A tryptophan, the only one in the chain, sat within the largely helical site on this target, a BadM/Rrf2 family transcriptional regulator from Sphingomonadales. All structures and outcomes here were computed, and none came from an assay.

Target sequence: MRLSNLTDYAVVVLRQVVHHGAGAKCLTTLTMAEKTGLPLPTVQKLMGRLAAAHLLTSLRGMGGGFTLARPAEEITLADVVEAIEGPIAMSSCDNKESLCKFSAECGMRPRWPEVNRTVKNALESISLKSLAGAS

Starting 91-residue minibinder: DRDRERREERELREILKELVEVLGFLLRLFTRFMDKDDSRRELRRLRRWYDSIYRKFSSHGDYLDPEEAREILRELLELFDRLFDVFLRNQ

Folding the sequences together gives this model.
Amino acid sequence: MRLSNLTDYAVVVLRQVVHHGAGAKCLTTLTMAEKTGLPLPTVQKLMGRLAAAHLLTSLRGMGGGFTLARPAEEITLADVVEAIEGPIAMSSCDNKESLCKFSAECGMRPRWPEVNRTVKNALESISLKSLAGAS
Amino acid sequence: DRDRERREERELREILKELVEVLGFLLRLFTRFMDKDDSRRELRRLRRWYDSIYRKFSSHGDYLDPEEAREILRELLELFDRLFDVFLRNQ
């Protein structure tokens, strides 16, 4: 899995939407570019991808712009990564592996599904609300 | 045999690479968004530790001694835990 700077910027953009949305107003791509300092074409690409991934809702007609598609506490860092980088490759195994289990079984070799599940669980545990520092 | 050993070494290197990518990403995000003085101080310590691990991982090219690879894995997983502790305390 590659985690590009575009994913970093996606989190920046989503944090700004959380901060702005307290007033129920839509946030346009132009205003987002002004607030983040990111180039307008970059913001247009990010907000389009985030809307296609159902993390933002695009509003048409009067007002225009974007709002969160779901509450910030329901959007995870895993959702953001998958929206930008594509699906995190995971096995179907649901059993959680402890980090100590990898070290405790020193003669055993870790398997890709176990590491992938650990990574996915970590990313799923971090909500957009937490990253935005709501209050 | 040697073919199995080579596959297992490649698999371990891929695991280490994945953990390195995720930890680098989380460190970048937490450093950008966490502004409490204690959190920033601890994040700087964790970033220095990450850089040390990254240098060890990067210096070996395609070959990594299995014992050293397991040591790097243990360090990465411990860093993962410590980074999450910082995140949880910043809540």

The binder's first helix laid I15 against that tryptophan, W112, and F25 against target L3, T7, D8, L77 and V81. Its third helix brought F80, F84 and F87 to target A122, I126 and S130. Each trial made replacements in the best binder so far, the incumbent.

## Trial 1

Replacing E with L at position 8 and F with I at 84 probably tightened binding, by the prediction. On the first helix, L8 met target F102 and C106, where glutamate had made no lasting contact. On the third, the smaller I84 kept target A122 but lost I126. The new hydrophobic contact was a plausible cause, though neither replacement was tested alone. Both were carried forward.

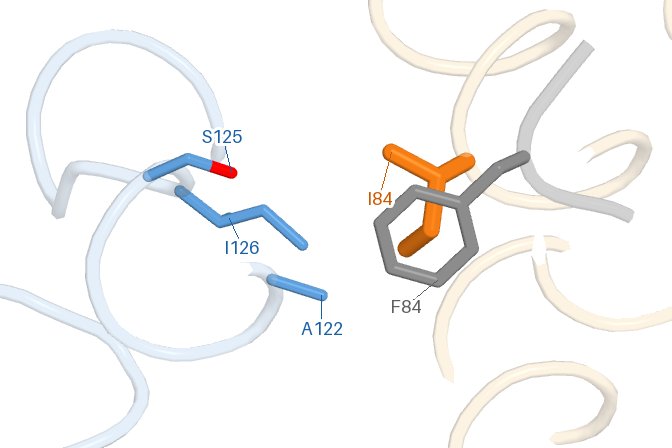
F to I at position 84 beside target A122, S125 and I126, with the old side chain gray, the new one orange and the target blue. Each close-up shows one of several predicted models, with close polar atoms joined by dashes; the text goes by what most predictions agree on, which may be fewer bonds.

## Trial 2

The variant with E to S at position 21 and L to I at 26 was predicted to bind far more weakly than the incumbent. S21 only grazed target L3, where glutamate had also brushed M1 and R2, while I26 settled against target L123. Binder R28 and D35 lost hydrogen bonds to the target backbone. These modest shifts did not clearly explain so large a drop.

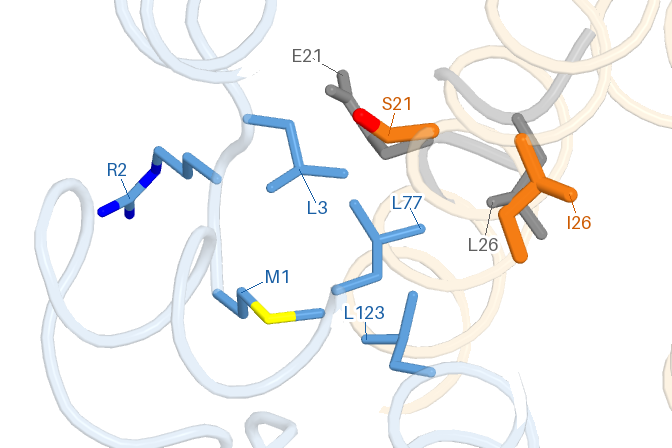
E to S at position 21 and L to I at 26, with target M1, R2, L3, L77 and L123.

## Trial 3

For R to F at position 7, the predicted outcome was essentially no change in affinity. The arginine had only skimmed target F102, and the phenylalanine found no steady partner, so the added hydrophobic surface apparently went unused. The incumbent stayed.

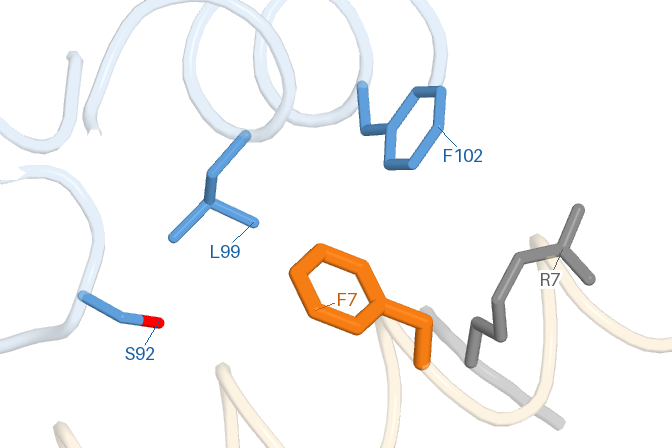
R to F at position 7, with target S92, L99 and F102.

## Trial 4

A to M at position 69 and R to L at 70 made little difference to modelled complex formation. Binder position 69, on the third helix, stayed clear of the target. Position 70 traded a hydrogen bond to the backbone of target C106 for packing against M108, perhaps an even exchange. Neither replacement was kept.

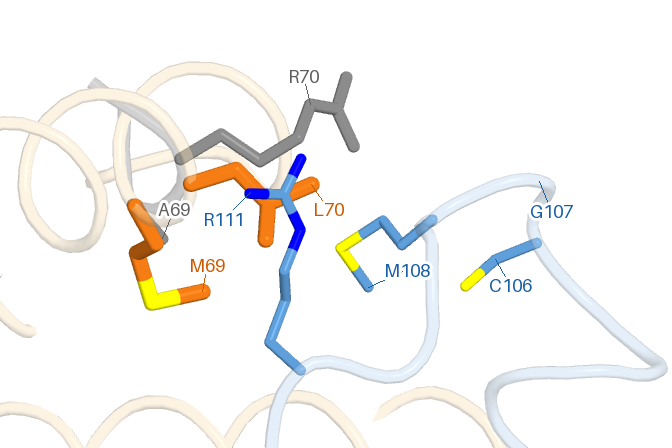
A to M at position 69 and R to L at 70, with target C106, G107, M108 and R111.

## Trial 5

Together, E to K at position 11, E to Q at 14, F to M at 87 and Q to H at 91 left predicted binding much looser. With its charge reversed, binder residue 11 moved from target L99 to S92 and S98. Q14 made only glancing contact, and M87 and H91 kept their predecessors' partners. Binder R28 and D35 lost their bonds to the target backbone, but no single replacement could be blamed.

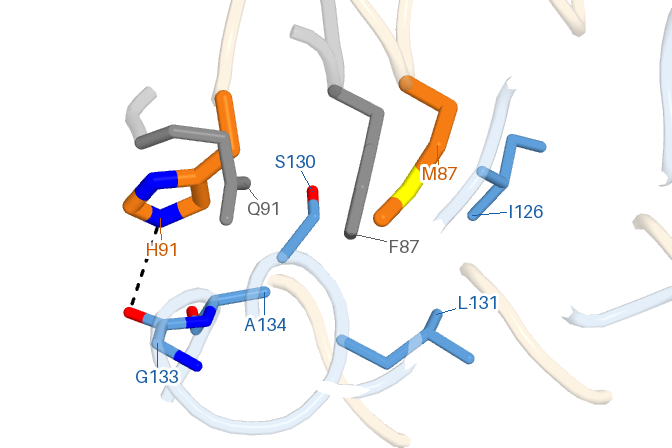
F to M at position 87 and Q to H at 91, with target I126, S130, L131 and A134.

## Trial 6

With E to Q at position 14 and V to I at 22, the binder seemed in the model about as strong as the incumbent, which stayed. Q14 hardly reached target S91. I22 kept target L3 and V119 and added M1, suggesting room for a slightly larger aliphatic group. Binder R28 again lost its bond to target L3, so that loss alone probably did not explain the earlier drops.

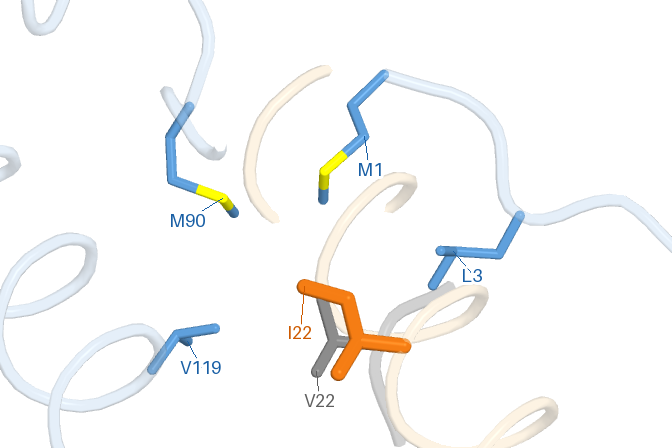
V to I at position 22, with target M1, L3, M90 and V119.

## Trial 7

For L to I at position 16, S to R at 59, E to R at 67 and Q to N at 91, the prediction was a gain of affinity. The first three had no steady target contact before or after. At the binder's C-terminus, N91 lay against target A134, where glutamine had met S130. The contacts offered little explanation, and all four went into the new incumbent.

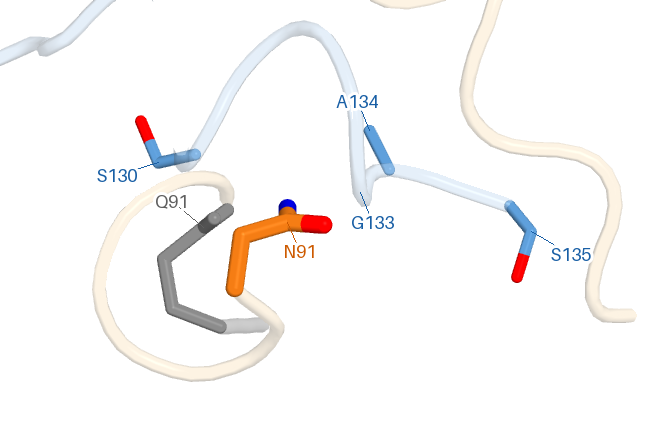
Q to N at position 91, with target S130, G133, A134 and S135.

## Trial 8

R to K at position 32 had no clear consequence for computed binding and was not kept. Both side chains rested on target V12 near the end of the binder's first helix. That contact presumably used the aliphatic stem the two residues share.

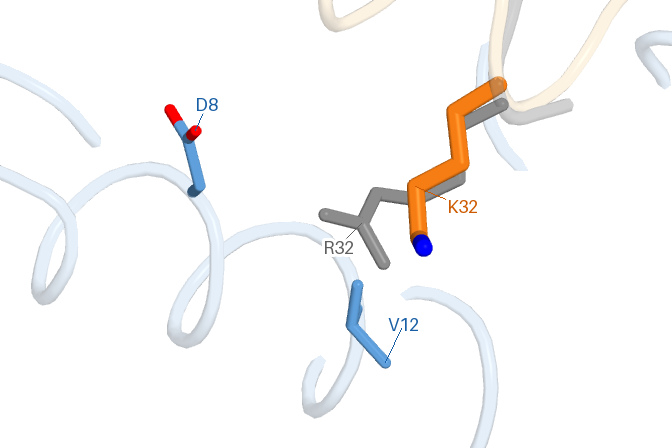
R to K at position 32, with target D8 and V12.

## Trial 9

R to Y at position 4, V to F at 22, L to V at 29 and M to Y at 34 weakened predicted binding sharply. Y4 and Y34 found target S98 and A134, but the bulky F22 lost target L3 while reaching M1 and L123. The shorter V29 gave up target V11 and L77, and the binder's backbone bonds to target S135 disappeared. Poorer fit along the middle of the first helix was one possible cause.

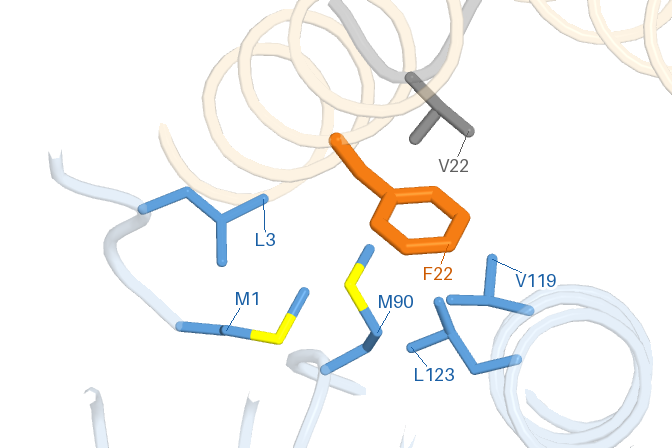
V to F at position 22, with target M1, L3, M90, V119 and L123.

## Trial 10

The variant with F to V at position 25 was expected to bind far less strongly than the incumbent. The ring had spanned target L3, T7, D8, L77 and V81, whereas valine reached only L3 and T7. Binder V22 also lost target V119. As this was a lone replacement, it suggested that the pocket needed a large side chain to reach its hydrophobic residues.

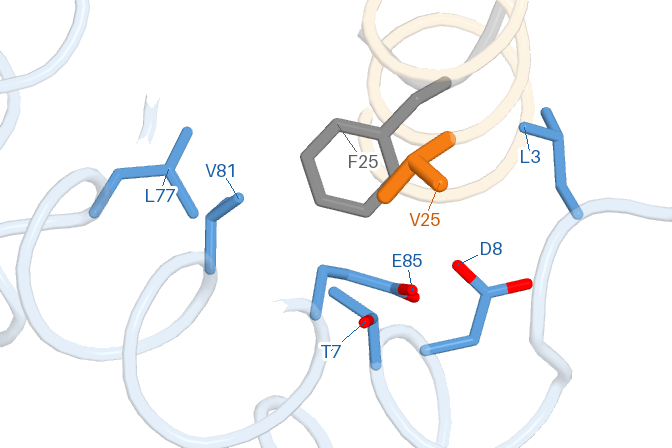
F to V at position 25, with target L3, T7, D8, L77 and V81.

## Trial 11

For R to L at position 70, the predicted result was higher affinity. In this incumbent the arginine had no steady contact, while leucine nestled against target L99, F102 and W112, a patch well suited to a nonpolar side chain. Binder E11 also gained a hydrogen bond to the backbone of target D94.

The same replacement had met M108 in trial 4, with no net benefit. That variant carried M69 and lacked the trial 7 replacements, so the leucine's value apparently depended on its context. L70 was carried forward.

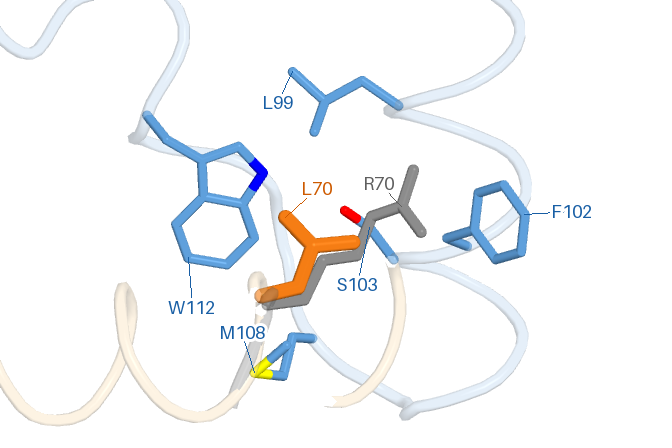
R to L at position 70, with the old binder laid onto the new pose beside target L99, F102 and W112.

## Trial 12

F to L at position 33 left modelled complex formation much the same. Leucine kept target R15 but lost V11, V12 and a backbone bond to S135. Those contacts may have been dispensable, or offset by binder R28 and F87 newly packing against target D8 and A134. The incumbent kept F33.

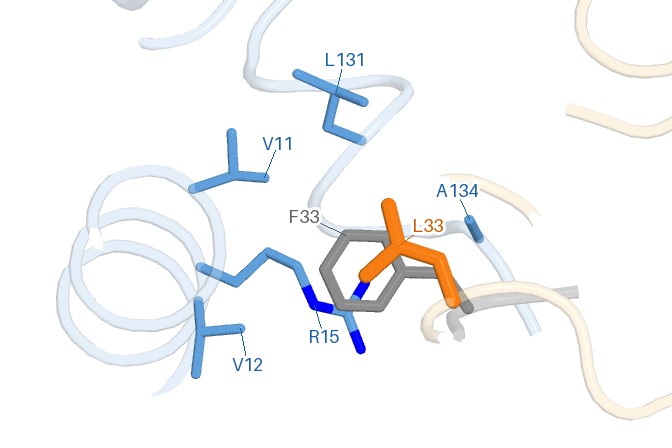
F to L at position 33, with target V11, V12 and R15.

## Trial 13

F to R at position 25 probably loosened binding greatly, as computed. The model could no longer place the binder reliably, so the new contacts were unknown. Arginine had the length that valine lacked, but burying its charge among target L3, L77 and V81 would likely be costly, even with D8 nearby.

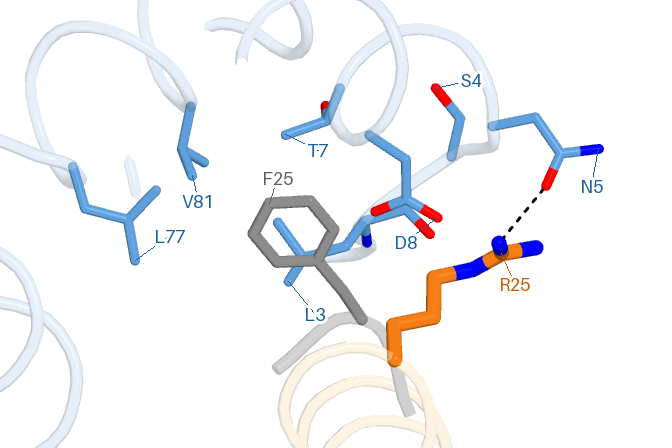
F to R at position 25, with target L3, T7, D8, L77 and V81.

## Trial 14

A variant combining F to H at position 25, L to H at 26, D to G at 35 and L to D at 70 appeared far weaker than the incumbent in the prediction. No trustworthy pose emerged. Polar groups had replaced the binder residues that filled the target's L3 pocket and covered its W112 patch, and glycine may have loosened the loop beside target S135. Their separate effects were unknown.

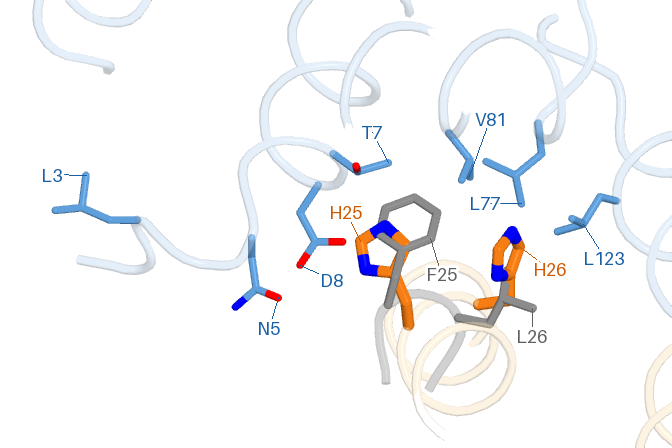
F to H at position 25 and L to H at 26, with target L3, T7, L77, V81 and L123.

## Trial 15

For E to A at position 11, V to Q at 22, P to V at 66 and L to N at 88, the forecast was a large loss of affinity. The pose was again uncertain. In the incumbent, E11 had bonded to the backbone of target D94, V22 had met M1, L3 and V119, P66 had touched F102, and L88 had grazed S125 and I126. Alanine could not make that side-chain bond, and glutamine put an amide into greasy surroundings, either of which might have contributed.

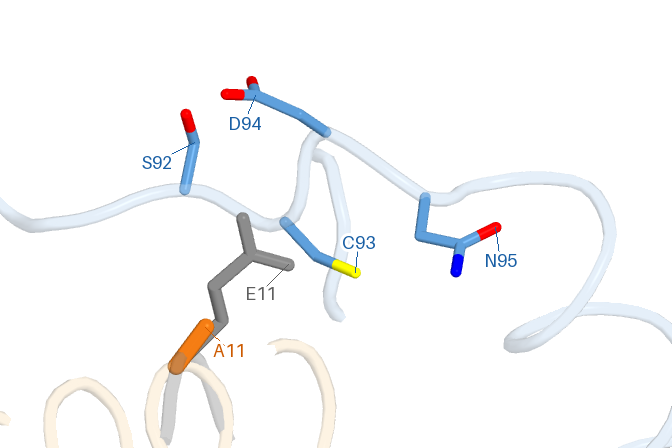
E to A at position 11, with the variant laid onto the earlier pose beside target S92, C93, D94 and N95.

## Trial 16

E to Q at position 11 made no appreciable difference to predicted binding. Glutamine kept the contact with target C93 and the bond to the D94 backbone, and it replaced a like-charge pairing with another hydrogen bond to D94. Binder R7 also formed a salt bridge with that aspartate. The contacts did not explain why this tidier chemistry brought no gain, and E11 stayed.

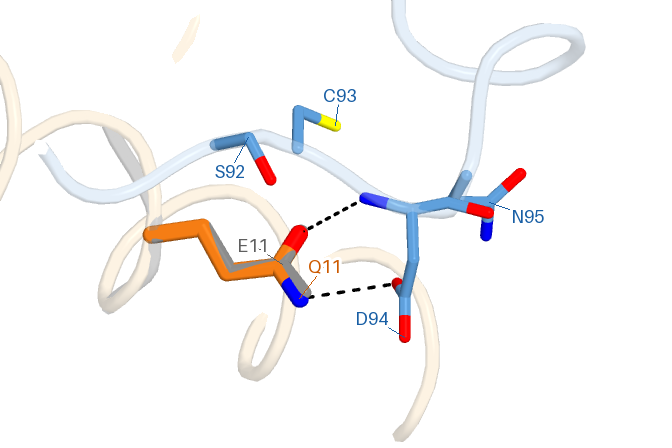
E to Q at position 11, with target S92, C93, D94 and N95.

## Trial 17

L to Y at position 8, E to Y at 11, L to I at 26 and F to H at 33 left the binder holding on far less tightly in the model. The tyrosines made broad contacts, with Y8 bonding to the backbone of target S103 and Y11 to that of S92. I26 met target L123, and H33 retained only R15. However, binder V22 lost target V119 and F25 lost V81, so the added bulk may have shifted the helix off its central contacts.

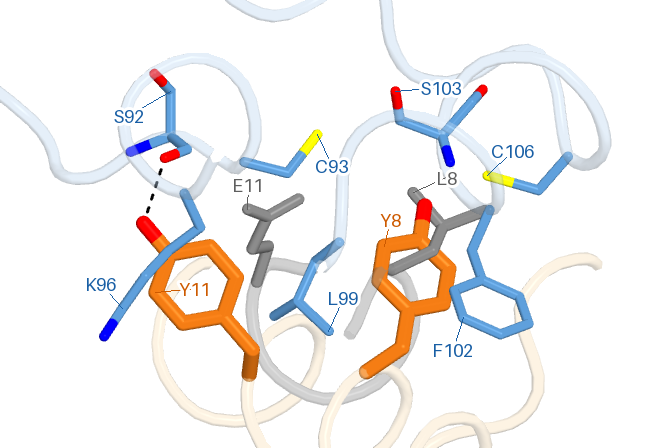
L to Y at position 8 and E to Y at 11, with the old binder laid onto the new pose beside target S92, L99, F102 and S103.

## Trial 18

The variant with E to Q at position 18, L to Q at 19, F to I at 30 and L to M at 70 was computed to bind much more weakly than the incumbent. Q18 lost the glutamate's hydrogen bonds to target M1 and S91, Q19 made only light contacts, and I30 scarcely reached target I126. M70 left the target's L99, F102 and W112 patch for M108. With several contacts eroding at once, the blame could not be assigned.

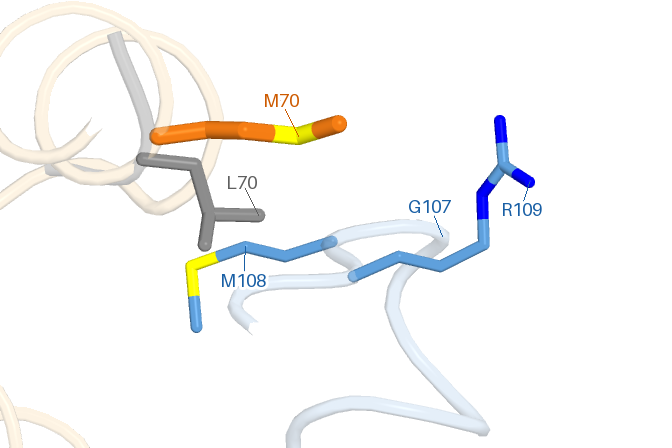
L to M at position 70, with the old binder laid onto the new pose beside target G107, M108 and R109.

## Trial 19

For R to Y at position 32, M to N at 34, K to P at 36 and L to M at 73, predicted affinity fell steeply. M73 still touched target W112, but Y32 lost V12, and the binder's loop let go of target A134 and S135. Proline has no backbone NH and restricts the chain's shape, which might have disturbed that loop, though it was not tested alone.

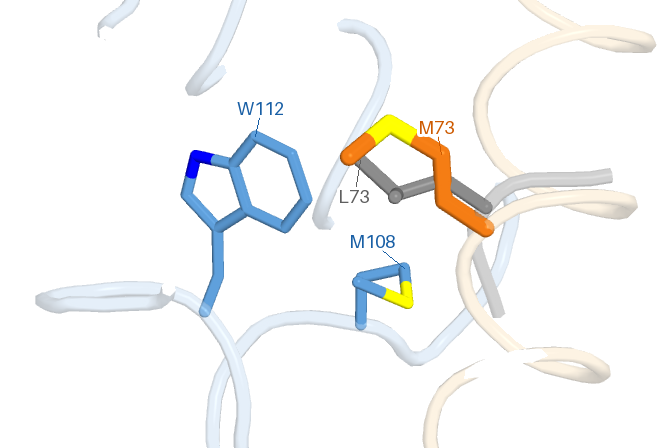
L to M at position 73, with target M108 and W112.

## The resulting design

The best design was the incumbent from trial 11, carrying L8, I16, R59, R67, L70, I84 and N91. It had a confidently modelled interface and was predicted to bind far better than the start.

Final sequence: DRDRERRLERELREIIKELVEVLGFLLRLFTRFMDKDDSRRELRRLRRWYDSIYRKFSRHGDYLDPREALEILRELLELFDRLIDVFLRNN

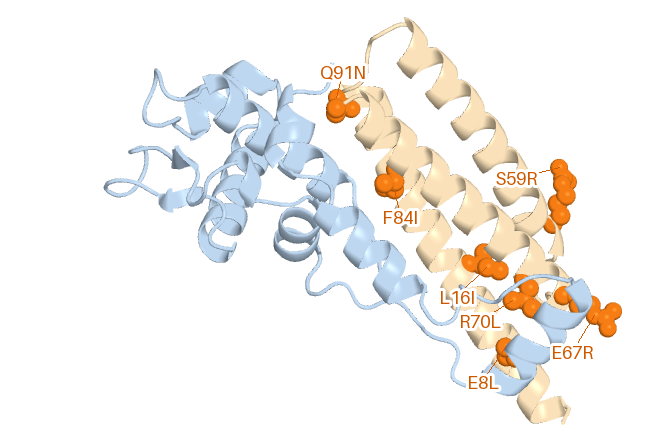
The final complex, with the target pale blue, the binder pale orange and the side chains that differ from the start as orange spheres.

The predictions favored a large hydrophobic residue at binder position 25, where phenylalanine filled the pocket around target L3, L77 and V81, and neither valine nor arginine could stand in. They also favored leucine at 70, provided it reached target L99, F102 and W112. Less direct evidence supported leucine at 8 and 29, valine or isoleucine at 22, and nonpolar residues at 30, 80, 84 and 87 along the target's T118 to L131 stretch.

Around that core, binder E18 bonded to target M1 and S91, while binder R28, R67 and D81 paired with target D8, E105 and R111, though none was tested alone. Glutamate or glutamine served at position 11, arginine or lysine at 32, and phenylalanine or leucine at 33. The predictions argued against shrinking or charging position 25. More tentatively, they disfavored polar groups on the hydrophobic patches, extra aromatic bulk that displaced the first helix, and disruption of the binder loop beside target S135.